Interviewer: The target is the head-tail adaptor protein from the Rhizobium/Agrobacterium group, with this sequence: MVFDPGELRVRLELERPVSVADGQGGEVVSFVSLGGLWGRIEPVAAVSVETGGLRQSTVTHEIVVRQRSDLVSGMRFVKEGRRFLVRAVHDPDEGGRYLVCRCLEEGR

The starting minibinder is: QNLAGVEVRPLPNGDYQLIMPAARAEELEERIEKRPDVAPVSFPPDPSIPRPDWVVSSRLTEKEVRAALALLQ

Computed backbone of the complex, before any changes:
């Protein structure tokens, strides 16, 4: 697979989850920005899982970015208020230059 | 041609990283935004850098390094 880095022209923010004590013995998940980056975002056919009569999509978009060691599942991309939870990350050709992130857009 | 404060670090497999003050990286990003023919460069956080206000790029090919340095001239 060959990627053209010139296609990575969408400006995104990357966030990582942080567990924060709620003061009552539990925790809530908050997100901390790791700054902006360039990427390519493409919608994909959503995969839905039905449990107890409820439908839940599992992946709605693929986001491609340059390789970085801190990008893992559970992180989140943000584009103009739209949030994309990273479900899986892989290097598409094992070349060490790019990461493909399979993402679920929140509220979809 | 001589770019003071911009360092080029070679990596395995023939790729490179750019290391520069954050102000120079901001300048580069502004210039890249106006050049759709030049591939964008990312500077992810790198806690291993001991110099405050310096950044390290993602892995780049030699061609990408040359294009980025030309924009900073």
């Amino acid at each position: 697979m060959v990627f053209d880095p010139g296609e990575l022209r969408v400006r995104l923010e990357l966030e990582r989850p942080v567990s924060v004590a709620d003061g009552q013995g539990g925790e809530v998940v908050s997100f901390v920005s790791l700054g902006g980056l360039w990427g390519r975002i493409e919608p994909v056919a959503a995969v839905s899982v039905e449990t107890g009569g409820l439908r839940q999509s599992t992946v709605t978009h693929e986001i491609v970015v340059r390789q970085r060691s801190d990008l893992v599942s559970g992180m989140r991309f943000v584009k103009e208020g739209r949030r994309f939870l990273v479900r899986a990350v892989h290097d598409p050709d094992e070349g060490g230059r790019y990461l493909v992130c399979r993402c679920l857009e929140e509220g979809r | 041609q001589n770019l003071a404060g911009v360092e080029v670090r070679p990596l395995p497999n023939g790729d490179y990283q750019l290391i520069m003050p954050a102000a120079r990286a901001e300048e580069l990003e502004e210039r890249i935004e106006k050049r759709p023919d030049v591939a964008p460069v990312s500077f992810p956080p790198d806690p291993s850098i001991p110099r405050p206000d310096w950044v390290v790029s993602s892995r780049l090919t030699e061609k990408e390094v040359r294009a980025a340095l030309a924009l900073l001239q």

All structures and outcomes here are computed predictions, assessed at the binding interface, rather than measurements.

Will the mutation P44Y let the binder engage the target more strongly?

Designer: Yes, more strongly, the prediction says. Like the proline, the tyrosine in this loop rests against target R68. Elsewhere, binder E29 and S42 gain hydrogen bonds to target W38, and a backbone bond to target R9 shifts from binder I32 to P36, so the benefit may be indirect. This variant becomes the parent.

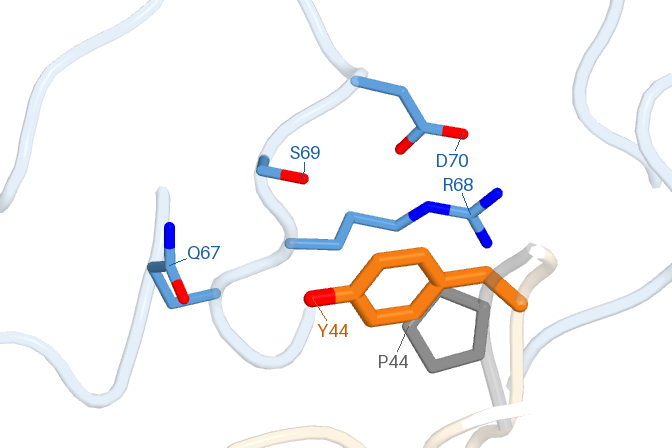
P44Y beside target Q67, R68, S69 and D70, with the old side chain gray, the new one orange and target residues blue. Each close-up shows one of several predicted models, with close polar atoms joined by dashes; the text goes by what most predictions agree on, which may be fewer bonds.

Interviewer: Does the S42N variant lose affinity for the target?

Designer: No, predicted affinity is preserved. Asparagine keeps this loop's hydrogen bond to the backbone of target W38 and adds packing against target L37 and W38. That brings no clear benefit, so serine stays.

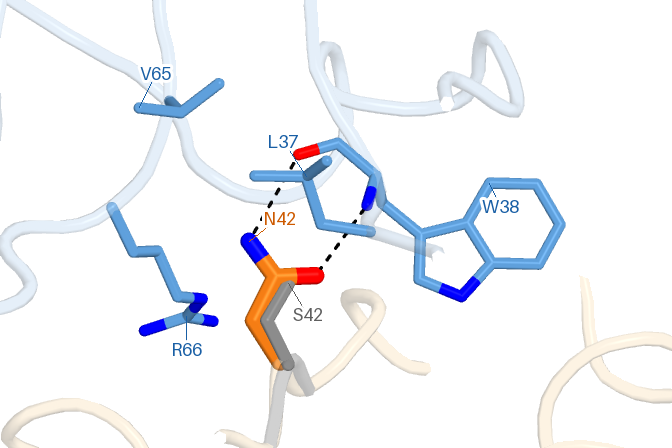
S42N with target L37, W38, V65 and R66.

Interviewer: Describe the binding consequence of P40Y.

Designer: Decline, as modelled. The loop proline nestles against target R9 and W38, while its backbone hydrogen-bonds to target R66. With tyrosine, the binder cannot be placed reliably. The ring may be too bulky here, and proline stays.

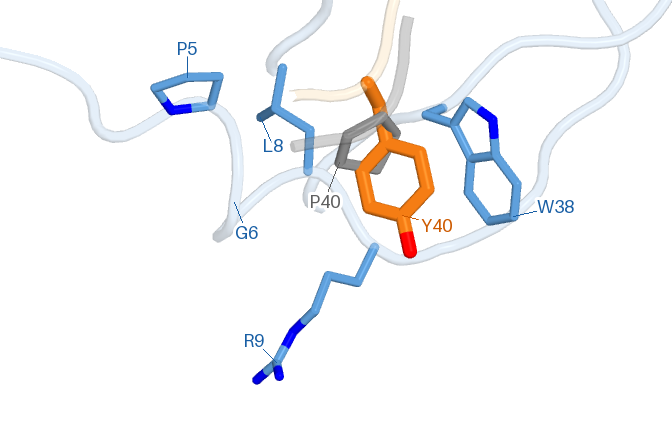
P40Y among target P5, G6, L8, R9 and W38.

Interviewer: Tell me plainly whether V41R helps or harms binding.

Designer: It harms predicted binding. The loop valine only grazes target W38 and R66, whereas arginine brings a positive charge near that same R66, probably causing repulsion. Binder E29 and S42 also lose their hydrogen bonds to target W38. The parent stands.

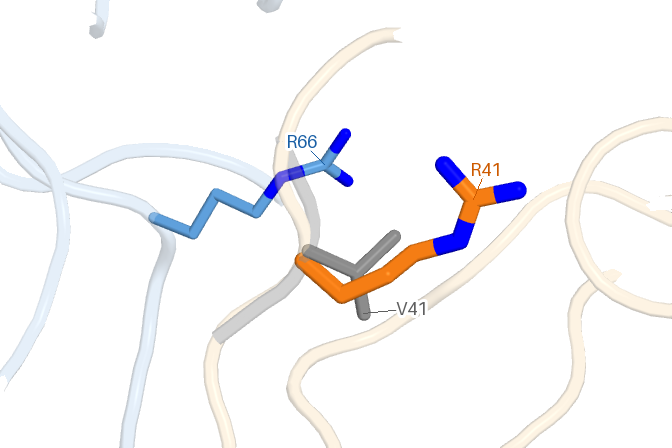
V41R next to target R66.

Interviewer: How does E29Q look for binding?

Designer: Poor; predicted binding deteriorates. In the binder's first helix, E29 forms a salt bridge with target R11 and a hydrogen bond with target W38. Glutamine, similar in size but neutral, hardly contacts either, suggesting that the charge matters. The mutation is dropped.

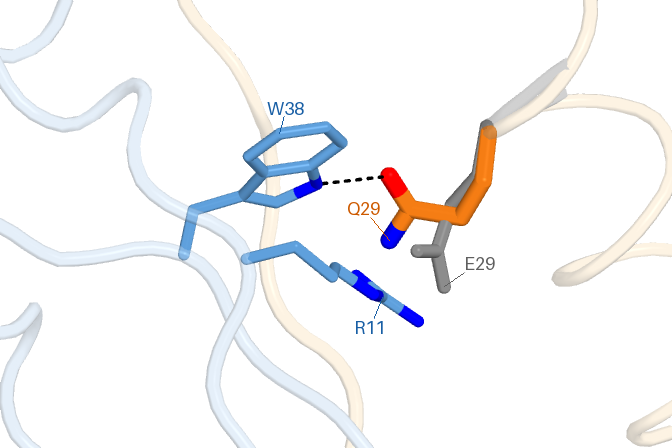
E29Q with target R11 and W38.

Interviewer: Weaker or stronger: the binder with F43M?

Designer: Stronger, by prediction. The loop phenylalanine only brushes target G36 and R68, and methionine brushes just the former, so local contacts explain little. Elsewhere, binder E29 gains packing on target R11 but loses its bond to target W38. Binder I32 settles against that tryptophan and takes back from binder P36 the backbone bond to target R9. The parent is now F43M/P44Y.

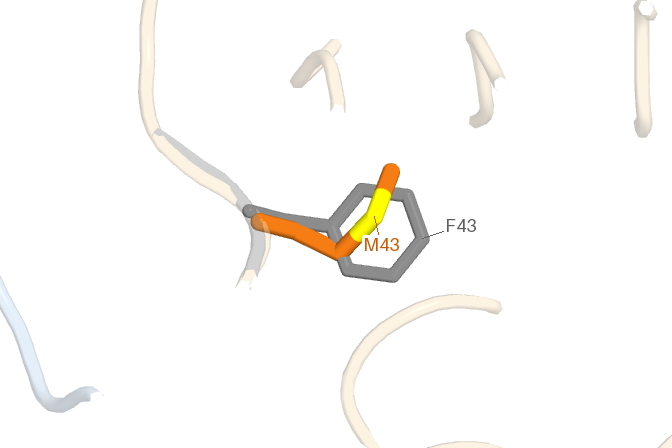
F43M, with no target residue near enough to be drawn.

Interviewer: Will D15H let the binder engage the target more strongly?

Designer: No, less strongly in the model. The aspartate on the binder's second strand pairs with the positive charge of target R97, which histidine scarcely touches. Binder E64 picks up a salt bridge to that arginine, apparently without making up the loss. Aspartate stays.

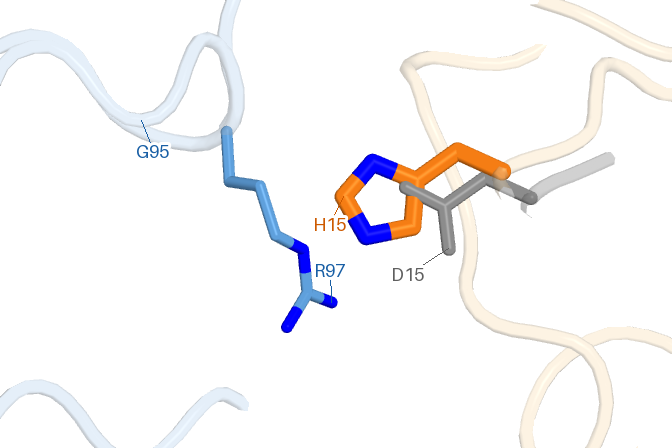
D15H near target G95 and R97.

Interviewer: Does the L60R variant lose affinity?

Designer: Yes, predicted affinity falls sharply. The loop leucine makes only glancing contact with target R66 and R97, and the variant has no dependable docking position. Another positive charge may be unwelcome there, or the leucine itself may be needed. The parent is unchanged.

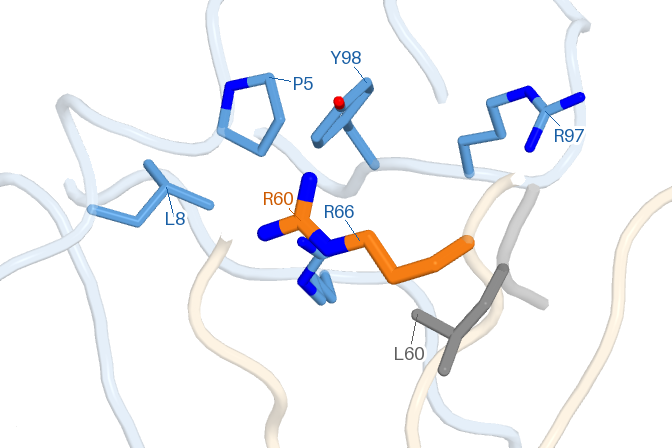
L60R laid onto the parent's pose, with target P5, L8, R66, R97 and Y98.

Interviewer: What is the binding consequence of L60A?

Designer: Decline, and a large one, as computed. Alanine barely reaches target R66, while neighboring binder R59 now lies against target G96 and near the like charge of target R97. Since a small neutral replacement also does badly, I infer that leucine helps shape this loop. It stays.

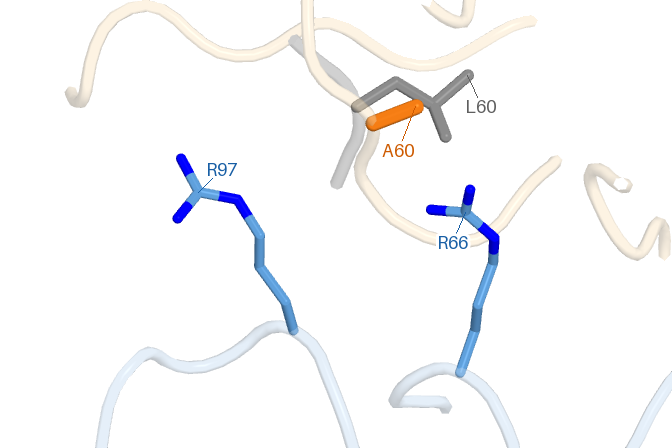
L60A with target R66 and R97.

Interviewer: Plainly, does E29D help or harm binding?

Designer: It helps, according to the prediction. Aspartate keeps the salt bridge and packing with target R11 and restores the hydrogen bond to target W38, although binder S58 loses its packing on target R66. The shorter acid seems better placed to serve both partners. The parent becomes E29D/F43M/P44Y.

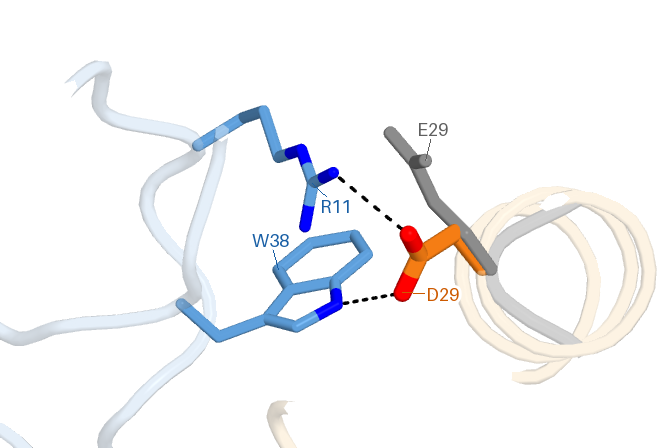
E29D beside target R11 and W38.

Interviewer: How does Y44L look for binding?

Designer: Poor, with weaker binding expected. Leucine still leans on target R68 but lacks the hydrogen bond that tyrosine makes in this parent to the backbone of target S69. Binder D29 and S58 also lose packing on target R11 and Q67, respectively. Hydrophobic contact alone seems insufficient, so tyrosine stays.

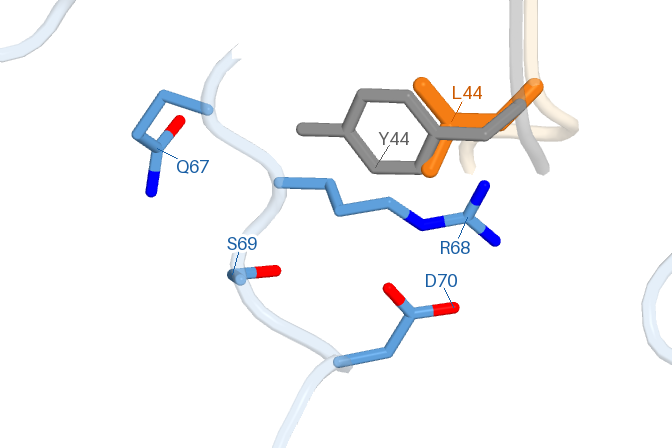
Y44L alongside target Q67, R68, S69 and D70.

Interviewer: Weaker or stronger with E64Q?

Designer: Much weaker, by prediction. In the binder's second helix, E64 forms a salt bridge with target R66. Neutral glutamine cannot supply that charge pairing, and the binder's placement becomes uncertain. The mutation is discarded.

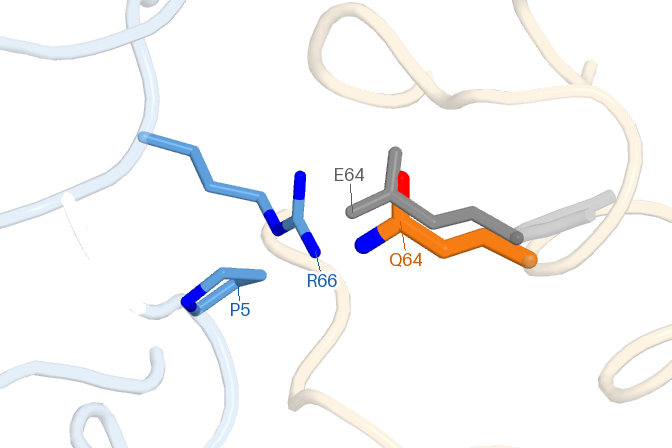
E64Q superimposed on the parent's pose, near target P5 and R66.

Interviewer: Will E64K let the binder engage more strongly?

Designer: No, far less strongly in the model, again without a trustworthy bound arrangement. Lysine could repel target R66, but the neutral replacement also fares badly, so losing the acid is the simplest shared explanation. Glutamate stays.

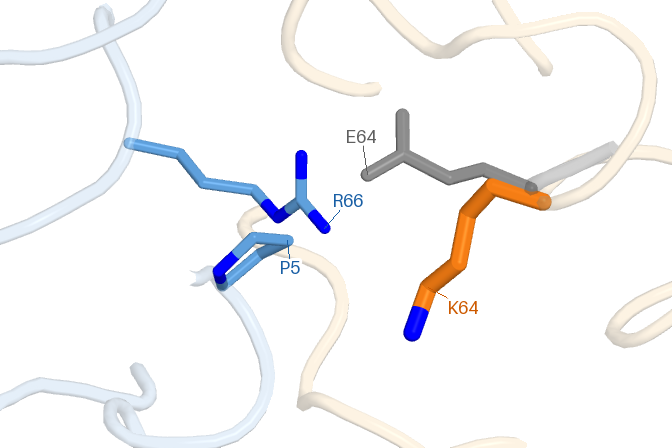
E64K laid onto the parent's pose, near target P5 and R66.

Interviewer: Does the I32Y variant lose affinity?

Designer: No, computed affinity is about the same. Either residue at this first-helix position lies against target W38 and hydrogen-bonds through its backbone to target R9. Binder Y44 gains contact with target D70, while binder R35 loses its backbone bond to target R9. The parent keeps isoleucine.

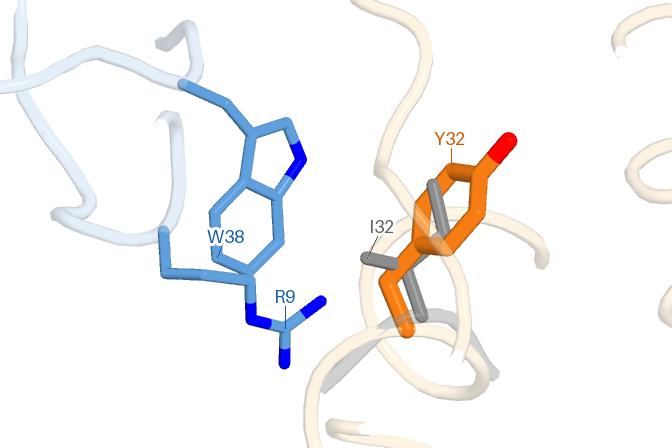
I32Y with target R9 and W38.

Interviewer: Give me a verdict on the binding consequence of P40L.

Designer: Decline, predicted to be steep. Leucine retains proline's contacts with target L8, R9, W38 and R66. However, binder R35 and V38 lose backbone bonds to target R9, and binder I32 loses its packing on target W38, despite new backbone bonds from binder E33 and R59. Taken with P40Y, this suggests that compact, rigid proline organizes the loop. It stays.

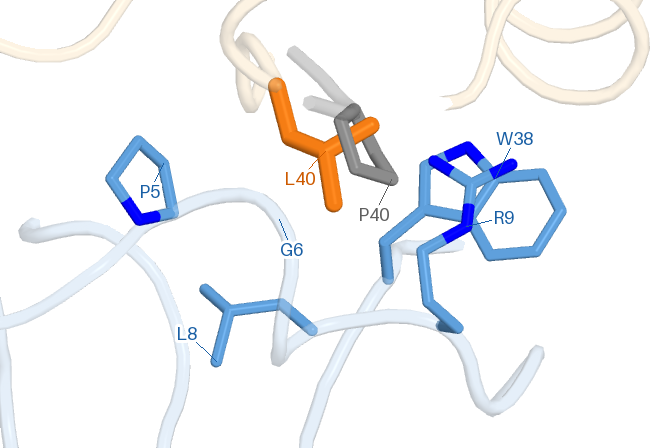
P40L among target P5, G6, L8, R9 and W38.

Interviewer: Does P36F help or harm binding?

Designer: It harms modelled binding. Phenylalanine presses against target R9, which the loop proline only skims. Yet binder P40 loses packing on target L8, and binder Y44 loses its bond to target S69. The local gain may come at the expense of the wider fit, and the mutation is dropped.

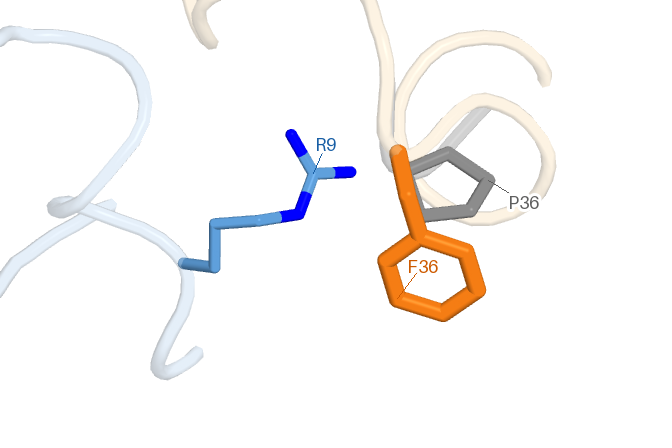
P36F next to target R9.

Interviewer: Which design comes out best overall?

Designer: E29D/F43M/P44Y, predicted to bind far better than the start, with a confidently modelled interface. Its sequence is: QNLAGVEVRPLPNGDYQLIMPAARAEELDERIEKRPDVAPVSMYPDPSIPRPDWVVSSRLTEKEVRAALALLQ

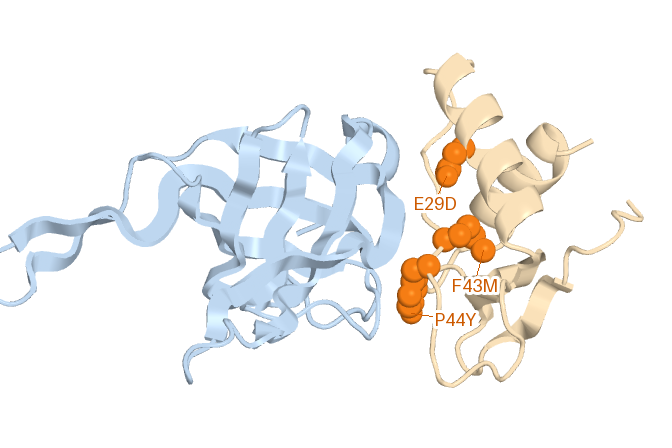
The whole final complex, with the target pale blue, the binder pale orange and side chains that differ from the start as orange spheres.

Interviewer: What does this target want from a binder?

Designer: The predictions favor acids facing its arginines: binder D15 with target R97, binder E64 with target R66, and binder D29, preferred over glutamate, with target R11. They favor proline at binder position 40, against target L8, R9 and W38, with nearby binder backbone groups bonding to that R9. At binder position 44, tyrosine offers both packing on target R68 and a hydrogen bond to target S69. Binder M43 and L60 are favored despite little direct contact, while positions 32 and 42 tolerate tyrosine and asparagine, respectively.

They disfavor removing those acids, adding positive charge near target R66, and replacing binder P36 or P40 with bulky side chains, even when local contacts survive or grow.